A helical minibinder for a DSBA-like thioredoxin domain

A surface that mixes small hydrophobic side chains, exposed backbone and scattered charges poses a chemical problem: a partner must cover the nonpolar parts without leaving buried polar groups unpaired. The DSBA-like thioredoxin domain-containing protein from the Terrabacteria group presented such a site to an 85-residue minibinder. All structures and outcomes described here were computed predictions, and real binding may differ.

Target sequence: MDVAPGTIVIWSDLQCPWAHVAVHRLHDARRRLGLRDQVRFDHRAFPLELFNNEATPYSVIAAEVPVCGALAPRAGWQVWQAPTGSWPVTTLLPMEAVQAAKEQGLAASEALDRGLRRAFFAESRCISLRHVILEVANECQQVDVAALAAALDDGRARATLMGHWQVASGEEVRGSPHLFLPDGTDAHYPGTGFHWEGEHGVGFPVVDTDDPSVYEDLVRRAAQ

Starting binder sequence: MSKKEREDLRAMEQLAKESMKLVKEAMEKGVSEEETVKKLKALTKKYFSKVGIEASDESLEKLAKTFYVGYKNLFEEGFKGVLES

Computed backbone of the complex, before any changes:
Amino acid sequence: MDVAPGTIVIWSDLQCPWAHVAVHRLHDARRRLGLRDQVRFDHRAFPLELFNNEATPYSVIAAEVPVCGALAPRAGWQVWQAPTGSWPVTTLLPMEAVQAAKEQGLAASEALDRGLRRAFFAESRCISLRHVILEVANECQQVDVAALAAALDDGRARATLMGHWQVASGEEVRGSPHLFLPDGTDAHYPGTGFHWEGEHGVGFPVVDTDDPSVYEDLVRRAAQ
Amino acid sequence: MSKKEREDLRAMEQLAKESMKLVKEAMEKGVSEEETVKKLKALTKKYFSKVGIEASDESLEKLAKTFYVGYKNLFEEGFKGVLES
Repeated sequence: MDVAPGTIVIWSDLQCPWAHVAVHRLHDARRRLGLRDQVRFDHRAFPLELFNNEATPYSVIAAEVPVCGALAPRAGWQVWQAPTGSWPVTTLLPMEAVQAAKEQGLAASEALDRGLRRAFFAESRCISLRHVILEVANECQQVDVAALAAALDDGRARATLMGHWQVASGEEVRGSPHLFLPDGTDAHYPGTGFHWEGEHGVGFPVVDTDDPSVYEDLVRRAAQ
Repeated sequence: MSKKEREDLRAMEQLAKESMKLVKEAMEKGVSEEETVKKLKALTKKYFSKVGIEASDESLEKLAKTFYVGYKNLFEEGFKGVLES
């Protein structure tokens, strides 16, 4: 996969708790290293609901949130506080919005991506809804909301998302999160090893190893 | 989804709900981490047995500690964990 210099390509779903950990750790590592001007994040859609032919169940997220919350507590996590009928049943539209925001540059799209994850995981907001997506965008200082709305409404970002699914269905991308660097390095679940006790979706994930220091290495490599 | 799969999912949802309540009550009453983790471990074993999951004592211990830390953070930090870069 070709990755531009100073860029980390991130394949993920906005509802993936492991991706929320990875995105938080990337932002934190970049900040600690002082590399904001040298490294940007290029978010690509890994639409889990299309691969699984169903929305990600509440029970899967509920099992993963406390595990991921222990790994990266400062990413922002909350037990779902909104009515059960408002649980987001799709992330397609919010991932389209992240792609649309790229027309304003990667600073805009990575801010919207992080804002949408926070809105879902920390604030119990239904990011499936267009008006919620635009409210989150309005909270991002780097995002022109009117331009974003126009890009969403003409459907061009949806074509981009479907292209991402086609690429993600190939052999290179293994899941959410999967990171790619300019030097050809790739990392699926960077620094974290876990297994499920019981069947996936019924049991619980158990973390075997976790080394968050790998994120500083990834950011340094992307800066070179 | 089969009837058994739906029943198992509900059991796991109940485990999550009861675990969260247990940690919240422990924080409110000042119960030690060690005592809370012991209770979480027993609760997790109960629900795993109900759905037919076999887990080693080591795995149950790891998971119980993870639930303690994760739920404690959710109640203490809430929305405060996000850092701007």

In the starting model, all three binder helices converged on the target's F204. The third also lay along the target helix bearing P66 and V67, while the binder's tail reached the target's R74. Each round altered the running best, initially this design.

In round 1, M12→R made the modelled interaction much stronger. The methionine, in the first helix, had rested against the target's V202 and F204. Arginine kept both contacts and added hydrogen bonds to the target backbone at S59, H200, G201 and G203, while the binder's Y47 also engaged V202 and F204. A long nonpolar stem ending in hydrogen-bond donors probably suited this loop's exposed carbonyls. The substitution was carried forward.

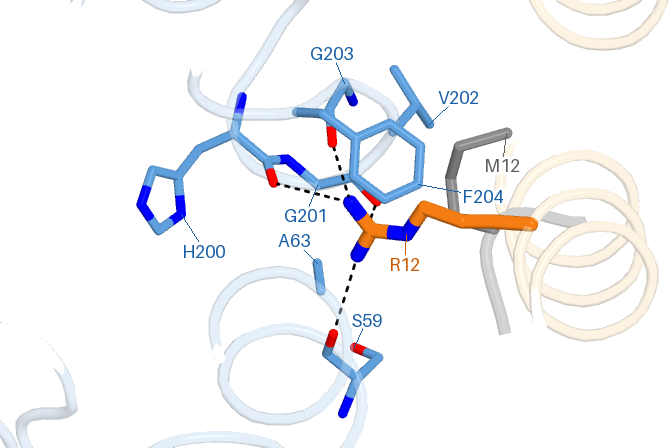
M12→R is shown with target S59, A63, H200, G201, V202, G203 and F204, with the old side chain gray, the new one orange and target residues blue. Here and below, any dashes link polar atoms that lie close in one sampled model; only those that persist from model to model count as bonds in the text.

Round 2 introduced A16→F + A55→P, and the design ranked better. Alanine 16 in the first helix had made no persistent contact, whereas phenylalanine reached the target's A62, A63 and F204. Loop position 55 touched the target's E197 before and after. Added nonpolar burial or a stiffer loop could have helped, but their effects were not separated. Both joined the running best.

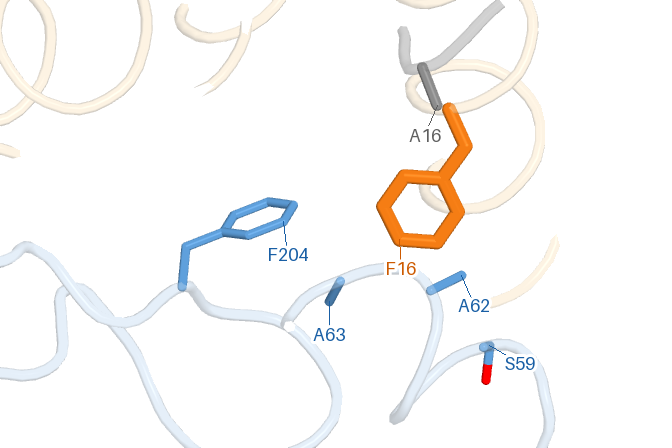
A16→F is shown with target S59, A62, A63 and F204.

F48→K, in round 3, was predicted to diminish binding sharply. The second-helix phenylalanine had spanned the target's E197 and F204. Lysine retained only F204, and the binder's neighboring Y47 lost its hold on the target's V202. A flexible, charged chain was apparently a poor replacement for the broad ring, even with a glutamate nearby.

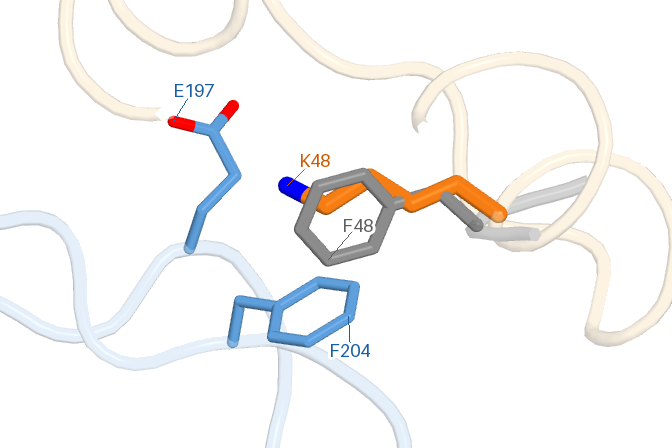
F48→K appears beside target E197 and F204, with the old binder overlaid on the new pose.

With T66→N in round 4, the modelled interaction got weaker. This third-helix position exchanged contact with the target's V67 for A70, and the binder's N73 and S85 lost hydrogen bonds to the target. Threonine's methyl group may have matched the valine better than a polar amide could.

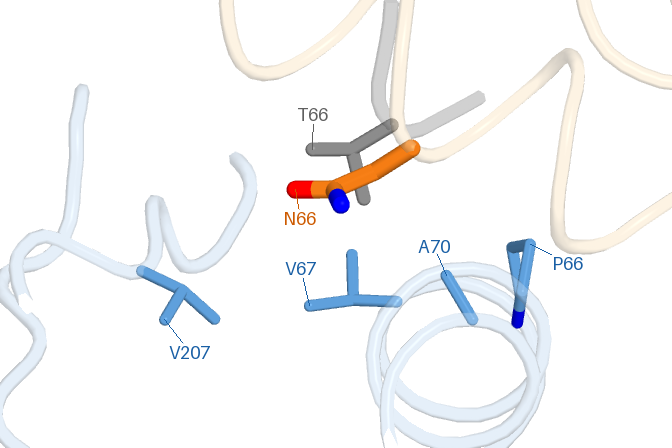
T66→N is shown with target P66, V67, A70 and V207.

Round 5 combined I53→L + E84→V and ranked worse. In the loop after the second helix, isoleucine had fitted against the target's G198 and V202, which leucine only grazed. In the tail, valine gave up the glutamate's salt bridge to the target's R31. Either loss could have been responsible.

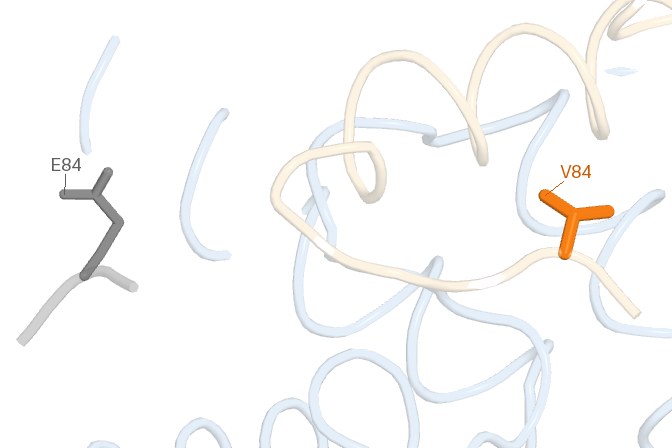
E84→V appears with the old binder overlaid on the new pose and no target residue near enough to draw.

The G81→A variant of round 6 was predicted to bind more weakly. The tail glycine had only brushed the target's R74, A75, G76 and R118, and alanine made no lasting contact. The binder's R12, F16 and N73 lost interactions elsewhere, but the local contacts offered no clear explanation.

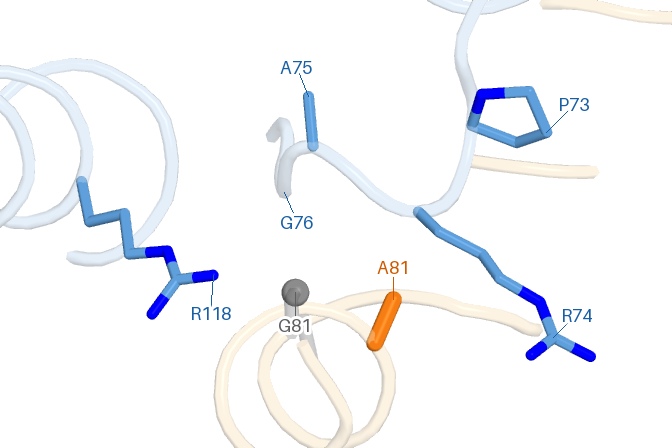
G81→A is shown with target P73, R74, A75, G76 and R118.

In round 7, R12→Q + I53→F left the modelled interaction far weaker. Glutamine, shorter and neutral, skimmed the target without making arginine's hydrogen bonds to the backbone of G201, V202 and G203. Phenylalanine at 53 kept the target's G198 but lost V202. The first round suggested that removing arginine was costly, although this pair did not isolate its share.

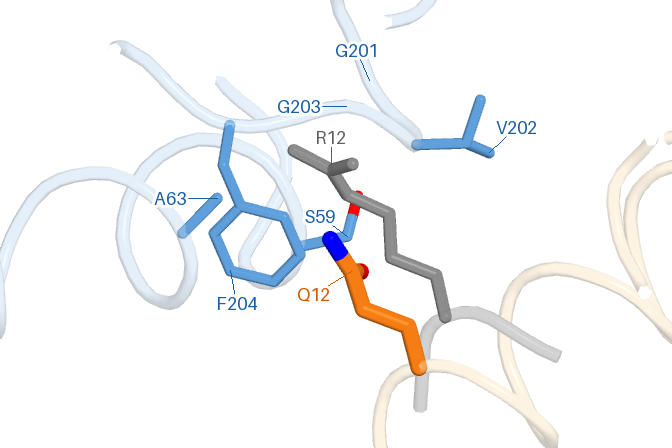
R12→Q is shown with target S59, A63, G201, V202, G203 and F204.

Round 8 made the substitution S59→N in the binder's third helix, and the ranking was essentially unchanged. Like serine, asparagine hydrogen-bonded to the target's H195 and E197 and lay against V206. Either small polar residue seemed adequate, and the running best kept serine.

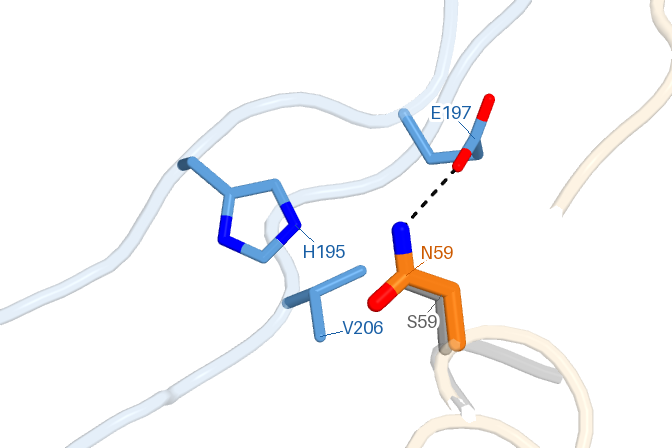
The binder's S59→N is shown with target H195, E197 and V206.

V82→Q, in round 9, left predicted binding about the same. The tail valine had formed a backbone-to-backbone hydrogen bond with the target's R74, whereas glutamine had no consistent partner. That bond appeared dispensable, but the substitution was not adopted.

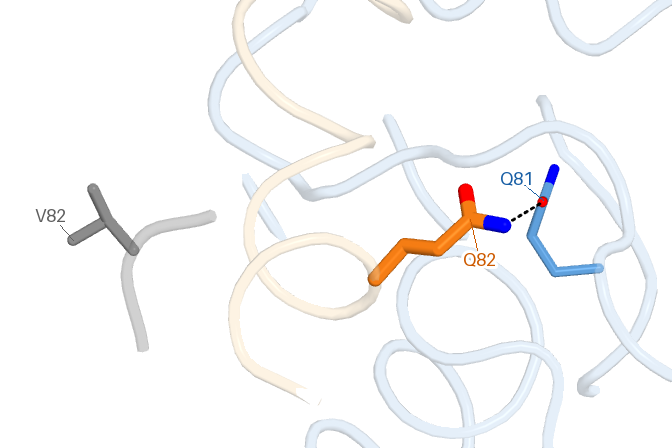
V82→Q appears beside target Q81, with the old binder overlaid on the new pose.

Round 10 tested L63→A, which ranked far worse. From the third helix, leucine had covered the target's F204 and V206. Alanine scarcely reached V206, and the binder's R12 also lost contact with F204. Shortening the side chain probably left a gap in the hydrophobic center of the interface.

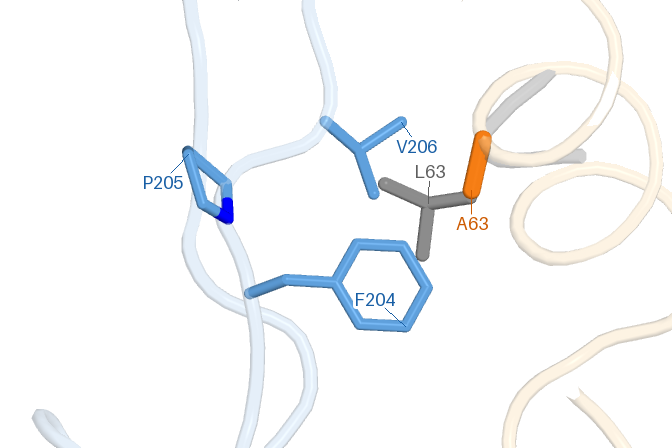
L63→A is shown with target F204, P205 and V206.

In round 11, G81→K made no appreciable difference to the modelled interaction. Lysine found no stable partner in place of glycine's glancing contacts, and glycine was retained. Tolerance of so large a residue argued against simple crowding as the reason for alanine's earlier result.

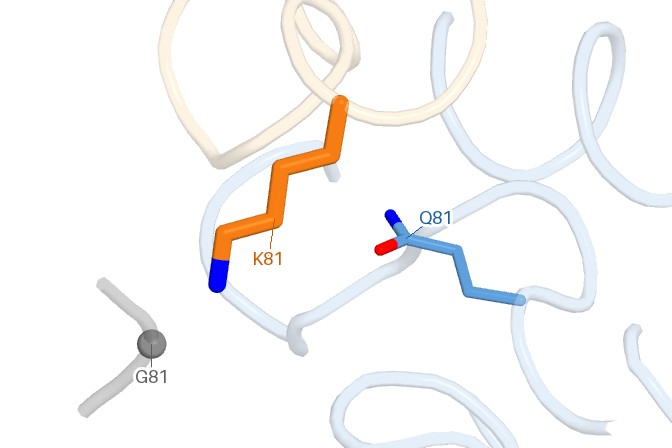
G81→K appears beside target Q81, with the old binder overlaid on the new pose.

The I53→H design of round 12 ranked about level with the running best and did not replace it. Histidine lost isoleucine's contact with the target's V202 but hydrogen-bonded to E197 and the backbone of G198. Meanwhile, the binder's R12 and S59 lost bonds to the target's G201 and H195, respectively. The gains and losses may have cancelled.

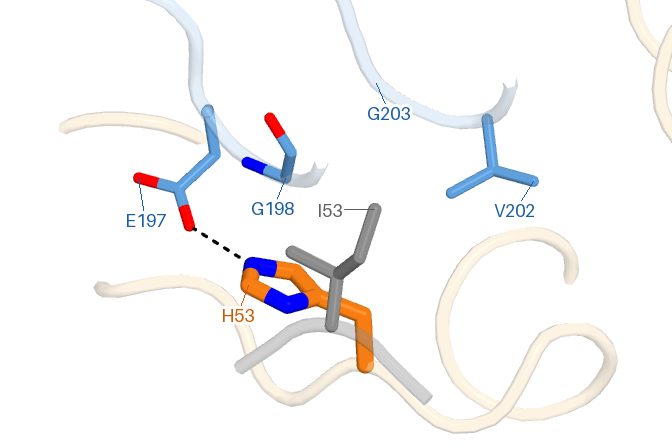
I53→H is shown with target E197, G198, V202 and G203.

Round 13 brought L74→F, with little change in predicted binding. Leucine, late in the third helix, had touched the target's V65, W77 and Q78. Phenylalanine kept these, reached V79 and bonded through its own backbone to Q78. The added contacts brought no evident advantage, and leucine stayed.

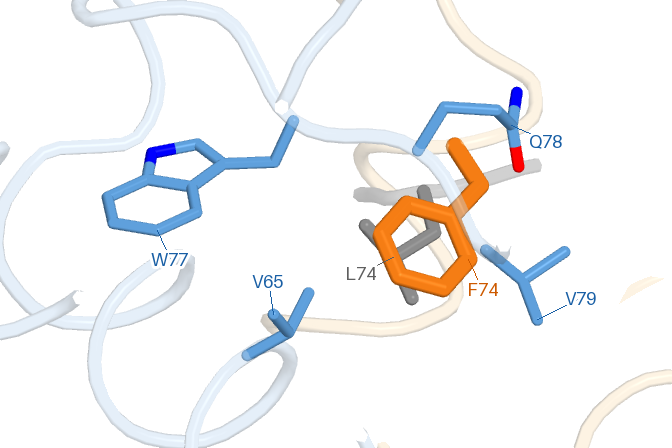
L74→F is shown with target V65, W77, Q78 and V79.

With T66→R + E84→Y in round 14, the design was predicted to bind much more weakly. Arginine met the target's V207 instead of V67, tyrosine forfeited the salt bridge to the target's R31, and the binder shifted on the site. A long, charged residue may have fitted poorly in threonine's place, though neither substitution could be blamed alone.

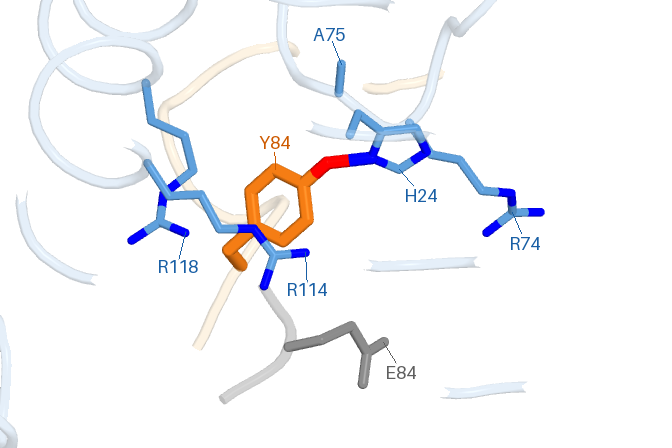
E84→Y appears with target H24, R74, A75, R114 and R118, with the old binder overlaid on the new pose.

P55→I weakened the modelled interaction in round 15. Both residues lay against the target's E197, so that contact did not explain the result. The binder's R12, F16 and N73 lost contacts elsewhere, hinting that proline's constrained backbone helped position the helices.

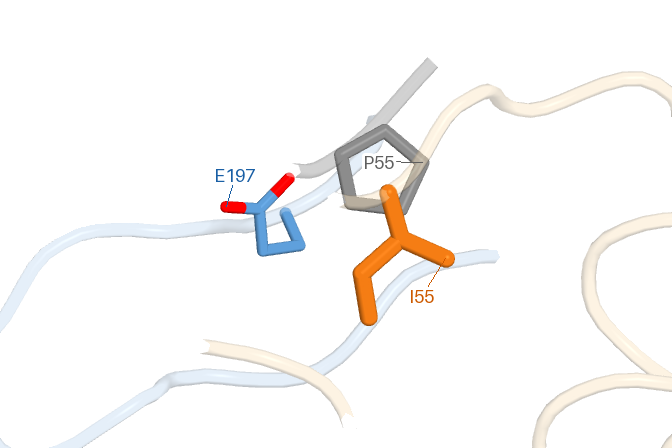
P55→I is shown with target E197.

In round 16, G70→F was predicted to boost binding. Glycine in the third helix had hardly reached the target's P66 and A70, whereas phenylalanine settled onto V65, P66 and G69. The ring probably filled space left open by a glycine on each partner. The binder's R12 traded contacts with the target's V202 for S59, and the tail gained contacts with the target's R74 and R118. The substitution was kept.

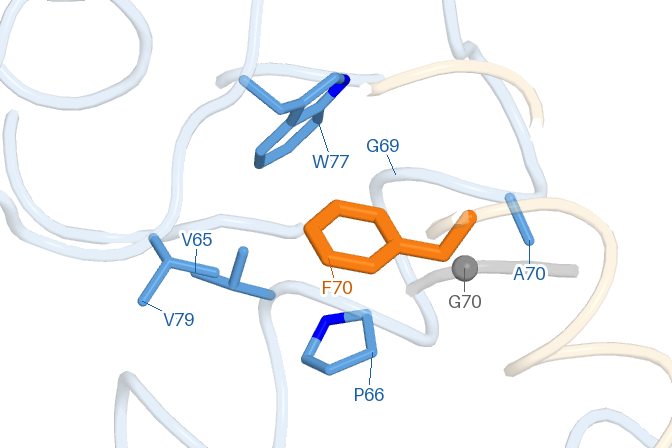
G70→F is shown with target V65, P66, G69, A70, W77 and V79.

The best design overall carried M12→R + A16→F + A55→P + G70→F. It ranked far better than the start, and its interface was predicted with confidence.

Final binder sequence: MSKKEREDLRAREQLFKESMKLVKEAMEKGVSEEETVKKLKALTKKYFSKVGIEPSDESLEKLAKTFYVFYKNLFEEGFKGVLES

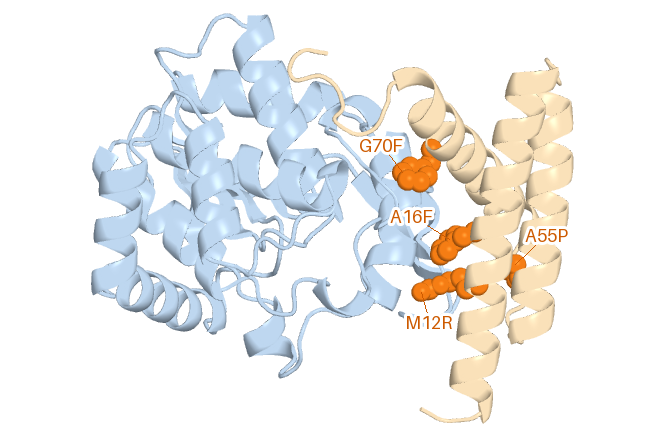
The final complex is shown with the target pale blue, the binder pale orange and side chains that differ from the start as orange spheres.

The predictions favored a binder that surrounded the target's F204 with substantial hydrophobic side chains, notably F48 and L63, and offered arginine at 12 to the adjacent loop backbone. They also favored an aromatic ring at 70 against the target's V65 and P66, and threonine at 66 beside V67. Phenylalanine at 16 and proline at 55 were favored as a pair, with proline preferred to isoleucine.

Binder position 59 accepted either serine or asparagine, 74 either leucine or phenylalanine, and 53 either isoleucine or histidine, while the tail responded unevenly. The changes to avoid, according to the models, were lysine at 48, alanine at 63 or 81, and asparagine at 66. Replacing E84 also warranted caution, although it was only ever changed alongside another residue.